Scientist: A tryptophan sits on a strand at one side of this site, next to helices rich in charged residues. The target is a plasmid stabilization protein from Alphaproteobacteria, possibly just one domain, and the binder is a nanobody.

Target sequence: MAGASKPLVWAPRATKDLRDIWTYFARVASIEVADKILHEIDQVTARLSDRSHLGRPRDEVKAGLRGVLAQPYTVFYRVTDTTVEIVRVLHERRDFPAVLKRDGD

Starting nanobody: QVQLVESGGGLVQAEGSLRLSCLVSGDVSSLFQMGWYRQAPGKQREFVARIIGPGSTFYADSVRGRFTISKDNSKKTLYLQMGSLQPEDTAVYYCRLLDSSDYWGQGTQVTVSS

The predicted pose of the binder on its target:
Amino acid sequence: MAGASKPLVWAPRATKDLRDIWTYFARVASIEVADKILHEIDQVTARLSDRSHLGRPRDEVKAGLRGVLAQPYTVFYRVTDTTVEIVRVLHERRDFPAVLKRDGD
Amino acid sequence: QVQLVESGGGLVQAEGSLRLSCLVSGDVSSLFQMGWYRQAPGKQREFVARIIGPGSTFYADSVRGRFTISKDNSKKTLYLQMGSLQPEDTAVYYCRLLDSSDYWGQGTQVTVSS
């Protein structure tokens, strides 16, 4: 049976993460790019209301957290009995591709 | 405290128009990210339109070309101009402000008759 829809709740730190992301891209690219990135993050997070297990467990960050990709960001969230709480929105580090490339040697 | 109050809903015939307003009261820093969402009876709330920063706008495919989101920062008011309305647009429309916190209004009913 498909899970019931759960309200999204944004932690204050996650809303600050969005503003920091916007500020960064508005400075290094353009306001239009910054706006598009935030729009895409919001669309990814909205799906979690219906499909809270879309992301994978991220217990190495904090027990009970899950992560879903909104490239180049990971949205960290947790699922309670009644809500999906967006905890943080963090940049997927650019080092990850470089590390995988080097590990091949 | 911050409150969002929607107005402008009502009953309208198909192909008609309505303009929704959302007044933001209380102490908010910037009106950073605002949007409209809607919920029809028995359905989940869905995205309608979003405005971010100085004015980049985004629309759900179902309303693109028919609806226009805008805001007036000096009046702390968000607008949704709805044209070419169809019965499928019948829903409660909610205003949202995502700034230092995630704020929602109480909703305004829009009913489109055939």
């Amino acid at each position: 049976m498909a899970g019931a829809s759960k309200p999204l709740v944004w932690a204050p730190r996650a809303t600050k993460d969005l503003r920091d992301i916007w500020t960064y891209f508005a400075r290094v690219a353009s306001i239009e790019v910054a706006d598009k990135i935030l729009h895409e993050i919001d669309q990814v997070t909205a799906r979690l209301s219906d499909r809270s297990h879309l992301g994978r467990p991220r217990d190495e960050v904090k027990a009970g957290l899950r992560g879903v990709l909104a490239q180049p960001y990971t949205v960290f969230y947790r699922v309670t009995d009644t809500t999906v709480e967006i905890v943080r929105v963090l940049h997927e580090r650019r080092d990850f591709p470089a590390v995988l490339k080097r590990d091949g040697d | 405290q911050v409150q969002l109050v929607e107005s402008g809903g009502g009953l309208v015939q198909a192909e008609g128009s309505l303009r929704l307003s959302c007044l933001v009261s209380g102490d908010v820093s910037s009106l950073f990210q605002m949007g409209w969402y809607r919920q029809a009876p028995g359905k989940q709330r869905e995205f309608v339109a979003r405005i971010i920063g100085p004015g980049s706008t985004f629309y759900a495919d179902s309303v693109r070309g028919r609806f226009t989101i805008s805001k007036d920062n000096s009046k702390k008011t968000l607008y949704l101009q709805m044209g070419s309305l169809q019965p499928e647009d019948t829903a409660v429309y909610y205003c949202r402000l995502l700034d230092s916190s995630d704020y929602w209004g109480q909703g305004t009913q829009v009913t489109v008759s055939s």

Colleague: That is the target's Trp10. Numbering runs sequentially along each chain, without an antibody scheme. All the structures, and every verdict on binding, come from computation rather than measurement.

Scientist: The first step combines F32L and F58L. The binder's Phe32, in CDR1, lies against the target's Arg19, Trp22 and Leu38, and Phe58, in CDR2, against its Asp35, Lys36 and His39. What happens?

Colleague: The variant is predicted to bind much more weakly and has no reliable placement. Leucine may be too small to replace a broad, flat ring, though either mutation could be responsible. The starting design remains the current lead.

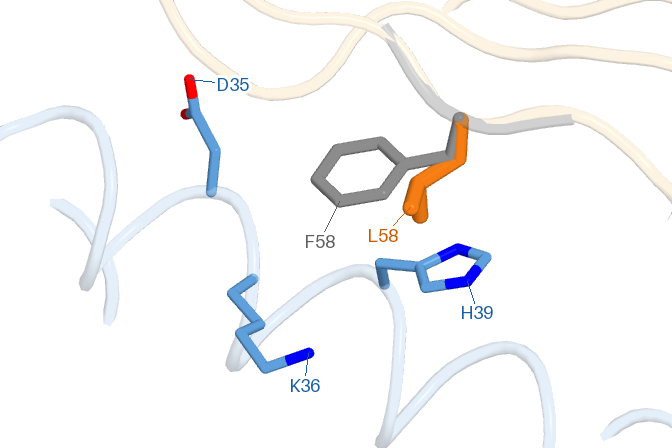
F58L overlaid on the earlier pose near target Asp35, Lys36 and His39, with the old side chain gray, the new one orange and target residues blue. In every panel, a dashed line is a polar contact in that particular model; the discussion ignores those that don't recur across predictions.

Scientist: And G53D with D102W? Gly53, in CDR2, grazes the target's Trp22 and Asp35, while Asp102, in CDR3, rests on its Trp10.

Colleague: The modelled interface deteriorates sharply, leaving the pose uncertain. Asp53 might be repelled by the target's Asp35, and Trp102 might be too bulky, but the two effects can't be separated.

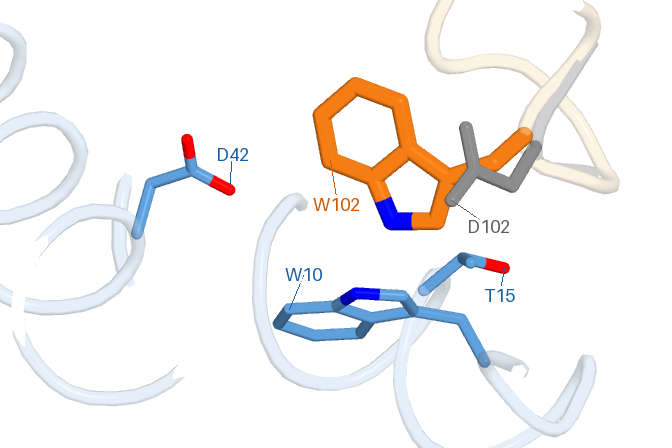
D102W overlaid on the earlier pose, with target Trp10, Thr15 and Asp42.

Scientist: What about S29A and S30G in CDR1? Ser29 brushes the target's Arg19, and Ser30 hydrogen bonds to it.

Colleague: That gives a poorer predicted binder. Neither new residue keeps a consistent contact with the target. Losing the Ser30 hydroxyl is a plausible cause, although both serines change together.

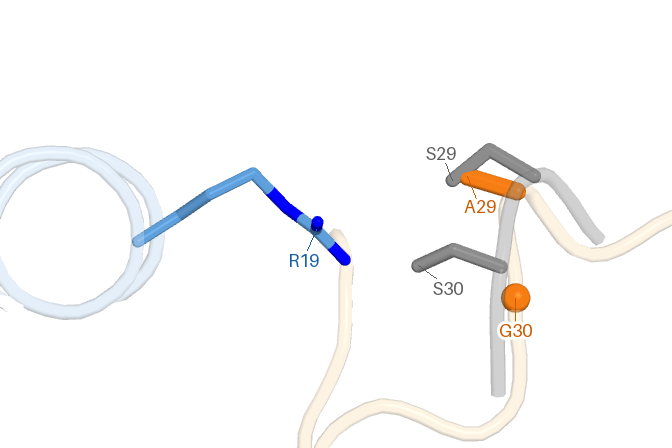
S30G and S29A beside target Arg19.

Scientist: Next come S56D and D102S. Ser56, in CDR2, sits against the target's Asp35 and hydrogen bonds to it, and Asp102 touches the target's Trp10.

Colleague: The pair is predicted to destabilize the complex severely, and no convincing pose emerges. Asp56 would replace a hydrogen bond donor with a negative charge near the target's Glu32 and Asp35. Ser102 may also contribute.

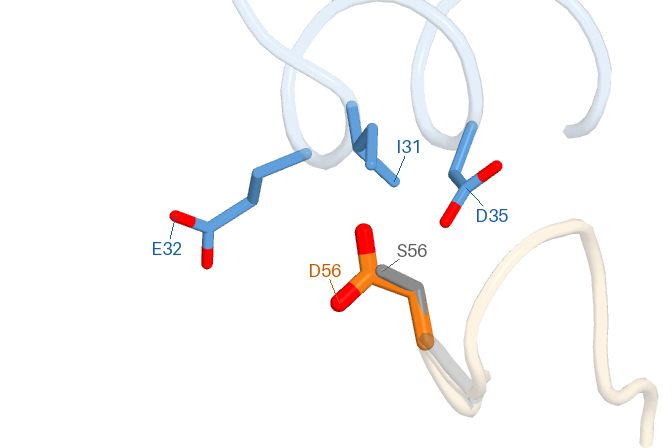
S56D overlaid on the earlier pose, with target Ile31, Glu32 and Asp35.

Scientist: How does D99L fare alone? Asp99, in CDR3, forms a salt bridge with the target's Arg19.

Colleague: It is predicted to be very damaging, with no dependable binding arrangement. Leucine cannot pair with a positive charge, so the lost salt bridge is the likely reason.

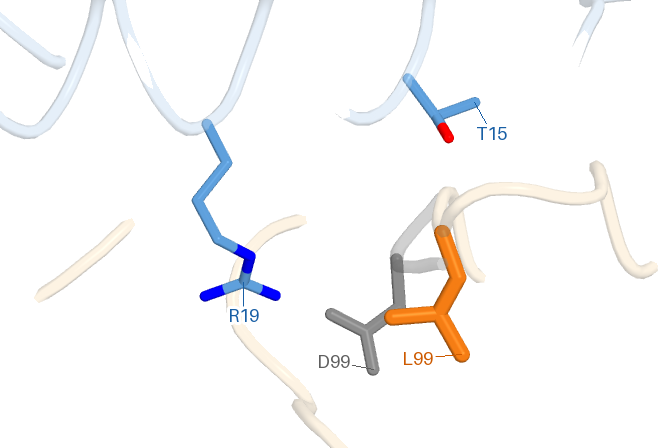
D99L overlaid on the earlier pose, with target Thr15 and Arg19.

Scientist: And D102F alone, where the binder's aspartate meets the target's Trp10?

Colleague: It is a far poorer predicted binder, and its position on the target is unresolved. One might expect two aromatic rings to stack, and the contacts don't explain the loss. Since the tryptophan and serine variants also fare badly, albeit with other mutations, the aspartate's charge or shape may matter.

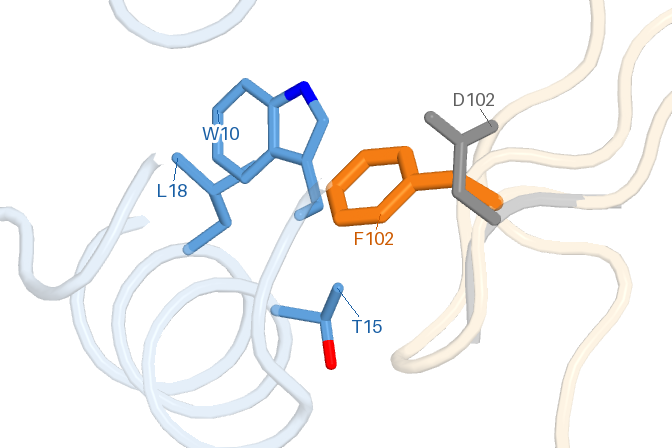
D102F overlaid on the earlier pose, with target Trp10, Thr15 and Leu18.

Scientist: Take Q33R with F58Y. Gln33, in CDR1, only skims the target's Leu38 and Asp42, and Phe58 covers its Asp35, Lys36 and His39.

Colleague: Binding is predicted to be much weaker, again without a trustworthy pose. The binder's Arg50 and Arg96 already pair with the target's Asp42, so a third arginine may crowd them. The added hydroxyl at 58 could also interfere.

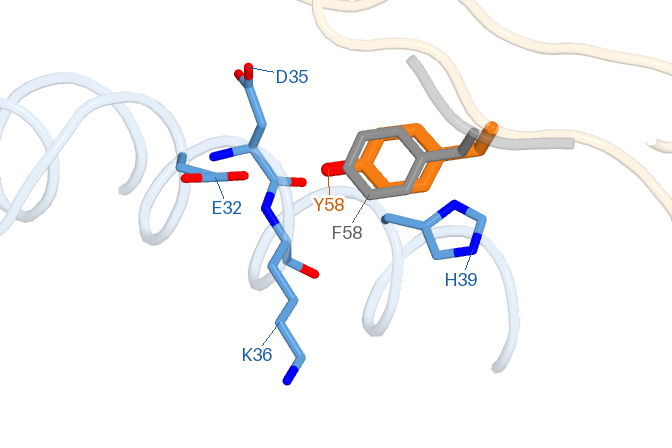
F58Y with target Glu32, Asp35, Lys36 and His39.

Scientist: Then what of R50L and R96S? Both arginines, in CDR2 and CDR3 respectively, form salt bridges with the target's Asp42, and Arg50 also hydrogen bonds to its His39.

Colleague: The modelled interface deteriorates drastically, and the nanobody finds no clear seat. Together the mutations remove both charge partners of the target's Asp42, which probably explains it without revealing which matters more.

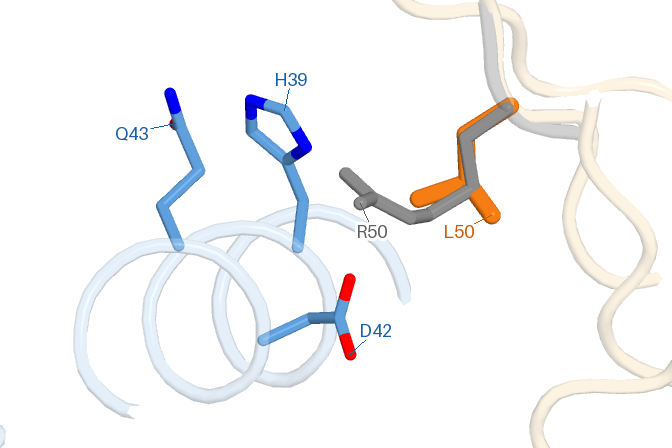
R50L overlaid on the earlier pose, with target His39, Asp42 and Gln43.

Scientist: Now Q33H with S101Y. Gln33 has only that light contact with the target's Leu38 and Asp42, and Ser101, in CDR3, just reaches its Thr15.

Colleague: This variant is predicted to bind more tightly and becomes the current lead. His33 presses against the target's Asp42 and hydrogen bonds to it, while Tyr101 lies on the target's Pro12. The binder's Arg50 gains a hydrogen bond to target Gln43, and the Asp99 backbone gains one to target Thr15, though Pro54 loses contact with target Trp22. A compact donor may suit the space beside Asp42, but neither mutation can take sole credit.

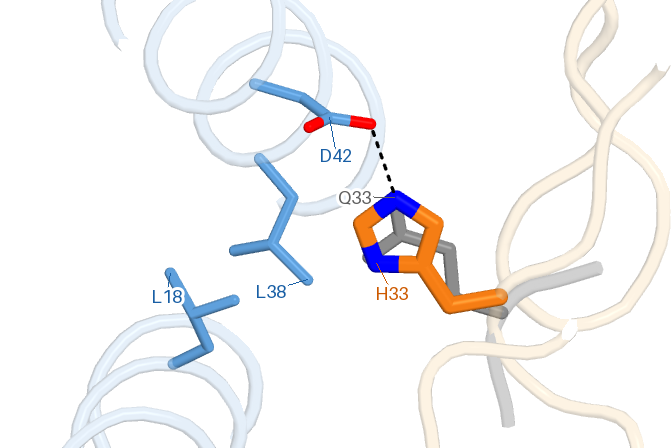
Q33H with target Leu18, Leu38 and Asp42.

Scientist: What does D99L do in this background? Asp99 now has both the salt bridge to the target's Arg19 and the backbone bond to its Thr15.

Colleague: It is predicted to destabilize the complex greatly here too, and the pose becomes unreliable. The new contacts elsewhere apparently cannot make up for losing the carboxylate.

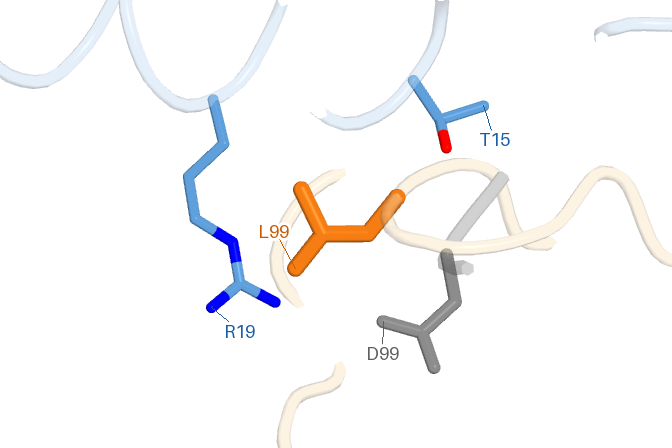
D99L with target Thr15 and Arg19.

Scientist: And P54G? Pro54, in CDR2, leans on the target's Ile31.

Colleague: The modelled interface improves, so Gly54 joins His33 and Tyr101 in the current lead. The backbones of Gly54 and Ser56 both gain hydrogen bonds to the target's Asp35. Proline has no amide hydrogen to donate and restricts the backbone. Glycine supplies that hydrogen and probably lets the loop settle around the carboxylate.

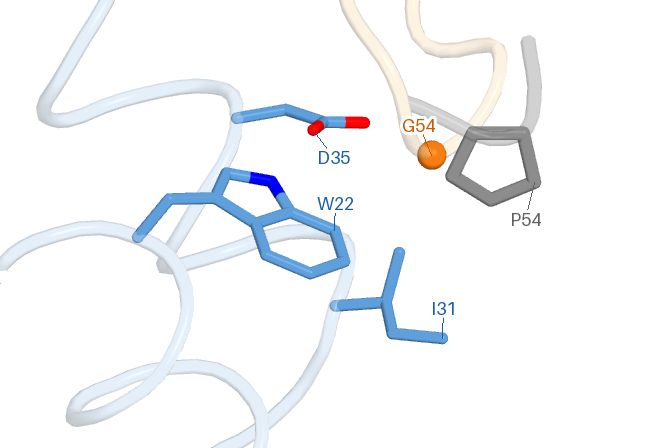
P54G with target Trp22, Ile31 and Asp35.

Scientist: What about Y101F? In the current lead, Tyr101 no longer has a persistent contact with the target.

Colleague: It is predicted to be tolerated, with essentially no change, so the current lead stays. Phe101 rests against the target's Pro12, but neither that contact nor the missing hydroxyl seems to count for much.

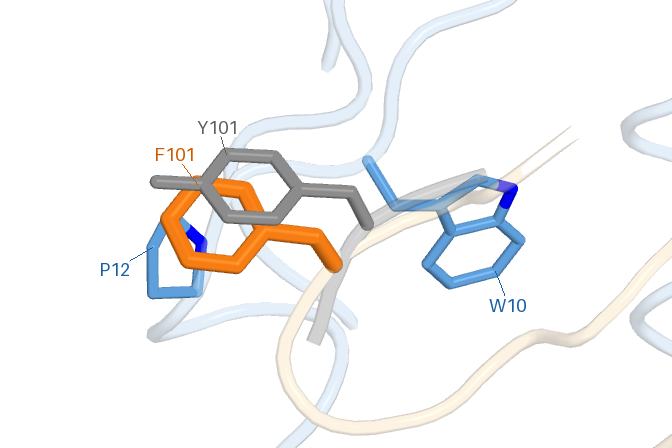
Y101F with target Trp10 and Pro12.

Scientist: And Y101N, at that same loosely engaged position?

Colleague: Predicted binding is again about equal, and Tyr101 is kept. Asn101 merely grazes the target's Trp10. The ring appears dispensable here, which hints that His33 supplies more of the earlier gain, without proving it.

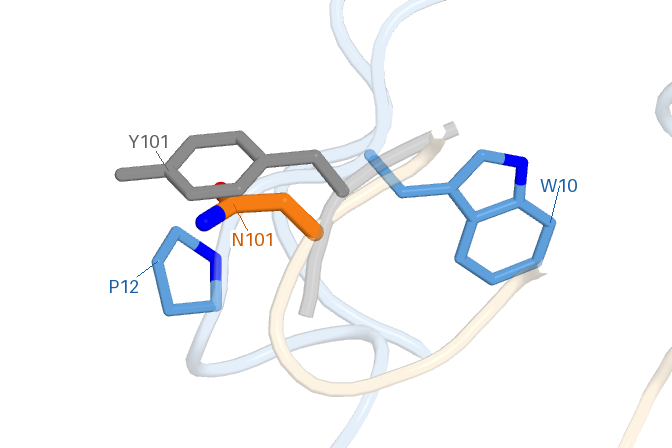
Y101N with target Trp10 and Pro12.

Scientist: Consider G55P with S56N in CDR2. Gly55 brushes the target's Asp35, while Ser56 nestles against it and bonds through both side chain and backbone.

Colleague: The modelled interface holds about level, so neither is carried forward. Pro55 lightly touches the target's Ile31 and Asp35. Asn56 lies against its Glu32 and Asp35, keeping the backbone bond but not the side-chain one. The binder's Gly53 adds a backbone bond to Asp35, which may compensate.

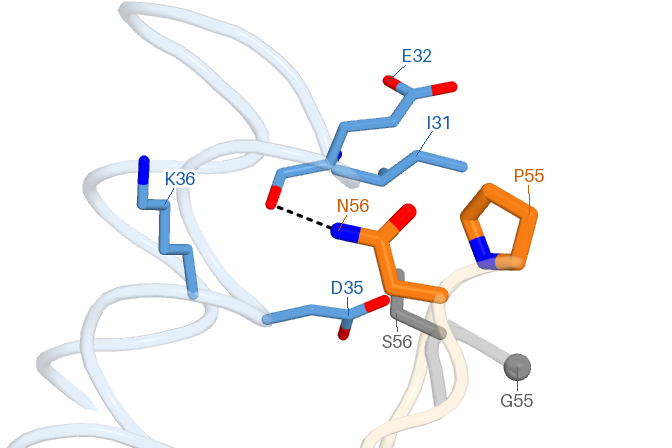
S56N and G55P with target Ile31, Glu32, Asp35 and Lys36.

Scientist: What about H33R with F58Y? His33 contacts and hydrogen bonds to the target's Asp42, and Phe58 still spans its Asp35, Lys36 and His39.

Colleague: The result is predicted to bind more weakly. Arg33 forms a salt bridge with the target's Asp42, but the binder's Arg96 loses its own, suggesting that they compete. Tyr58 stays on the target's His39 and hydrogen bonds to the backbone of its Lys36, but packs less broadly. Either change could cause the decline.

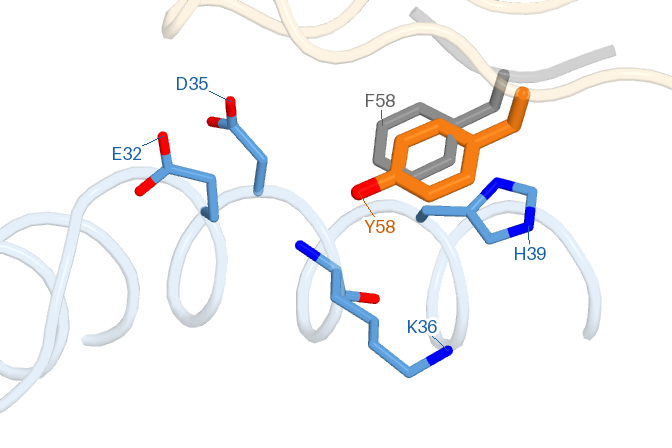
F58Y with target Glu32, Asp35, Lys36 and His39.

Scientist: And R50E with S100D? Arg50 lies along the target's His39 and Asp42, with a salt bridge to Asp42 and hydrogen bonds to His39 and Gln43. Ser100, in CDR3, skims the target's Trp10, Pro12 and Thr15.

Colleague: The combination is predicted to be highly damaging, with no credible pose. Glu50 would face the target's Asp42 with a like charge, turning attraction into repulsion. The share due to Asp100 is unknown.

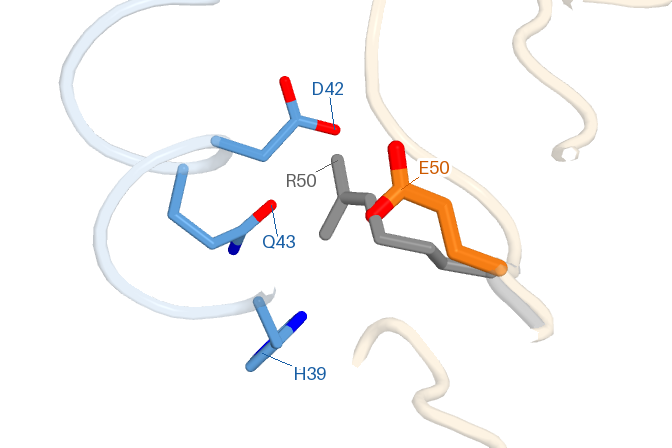
R50E overlaid on the earlier pose, with target His39, Asp42 and Gln43.

Scientist: How do R50I and S100G compare, starting from those same contacts?

Colleague: They make a much poorer predicted binder than the current lead. Ile50 retains only contact with the target's His39, and Gly100 hardly reaches its Trp10. The binder's Tyr101 gains contact with target Val9, while framework Phe47 leaves target Gln43. Every variant lacking Arg50 suffers heavily, which points to its polar network, although each carries a second mutation.

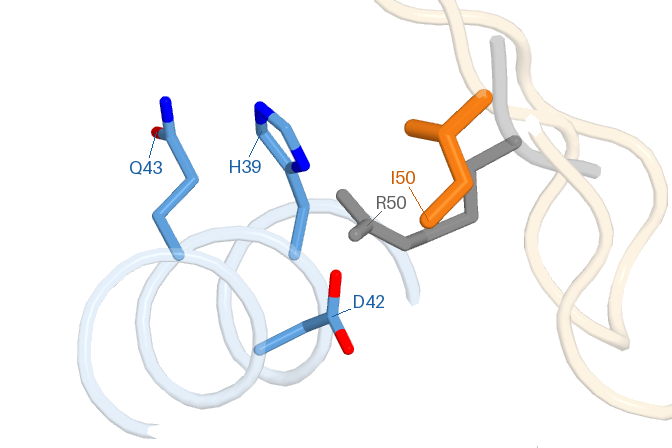
R50I with target His39, Asp42 and Gln43.

Scientist: What happens with G54N? The backbone of Gly54 hydrogen bonds to the target's Asp35.

Colleague: It is predicted to destabilize the complex. Asn54 leans on the target's Ile31, as proline does, and the backbone bonds from positions 54 and 56 to Asp35 both disappear. Asparagine has an amide hydrogen, so that alone is not enough. Having no side chain probably lets the loop approach closely.

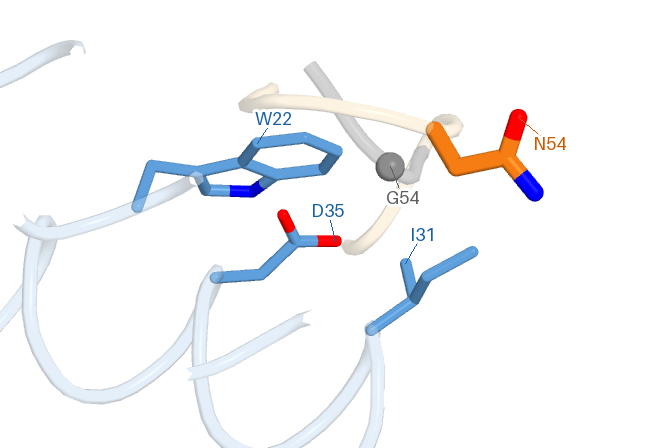
G54N with target Trp22, Ile31 and Asp35.

Scientist: And S30Q with F58E? Ser30 hydrogen bonds to the target's Arg19, and Phe58 lies across its Asp35, Lys36 and His39.

Colleague: The modelled interface deteriorates. Gln30 only brushes Arg19, and Glu58 keeps just His39, adding a hydrogen bond to it. The binder's Phe47 loses target His39 and Gln43, and framework Gln44 trades target Asp50 for a hydrogen bond to target Ser5. Binder Phe32 gains contact with target Leu18, and Asp102 bonds to the backbone of target Trp10. These gains apparently fail to offset the losses, though the blame can't be divided between the mutations.

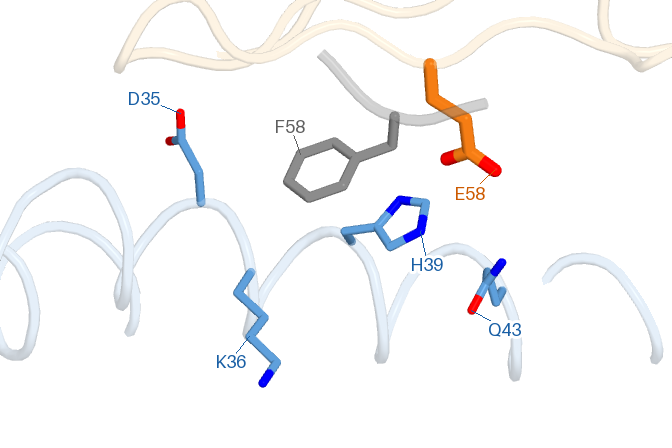
F58E with target Asp35, Lys36, His39 and Gln43.

Scientist: Which design comes out best overall?

Colleague: The one carrying Q33H, P54G and S101Y. It is predicted to bind far more tightly than the start, with moderate confidence in its modelled interface.

Final nanobody: QVQLVESGGGLVQAEGSLRLSCLVSGDVSSLFHMGWYRQAPGKQREFVARIIGGGSTFYADSVRGRFTISKDNSKKTLYLQMGSLQPEDTAVYYCRLLDSYDYWGQGTQVTVSS

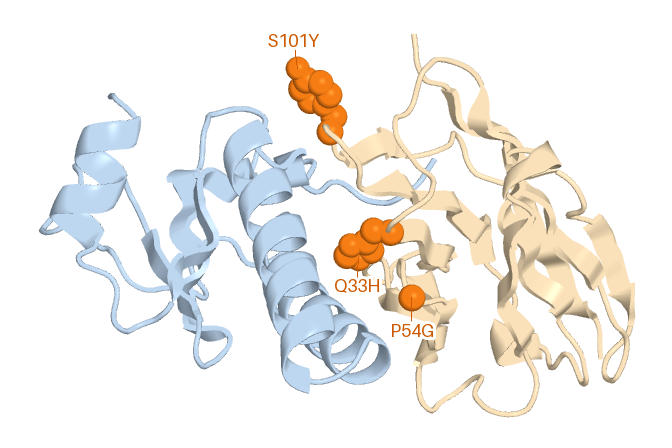
The final complex, with the target pale blue, the binder pale orange and side chains that differ from the start as orange spheres.

Scientist: So what does this target want from a binder?

Colleague: The predictions favor well-placed partners for two target aspartates. Asp42 suits the binder's Arg50 and Arg96, with a compact donor such as His33 alongside. Asp35 suits a close CDR2 backbone, with glycine at 54 and a neutral polar residue at 56.

Around those, the predictions favor keeping Phe32 against the target's Arg19, Trp22 and Leu38, and Phe47, Ile52 and Phe58 around its His39, though the evidence there comes from contacts and paired mutations. Ser30 offers a short donor or acceptor beside the target's Arg19, and Leu98 and Asp102 cover its Trp10. Asp99 is worth keeping because leucine is strongly disfavored there, even though its salt bridge is not among the final model's steady contacts. Position 101 accepts aromatic or small polar side chains.

The predictions argue against negative charges facing the target's Asp35 or Asp42, a third arginine at 33, proline or asparagine at 54, and hydrophobic replacements for the binder's charged residues at 50, 99 and 102.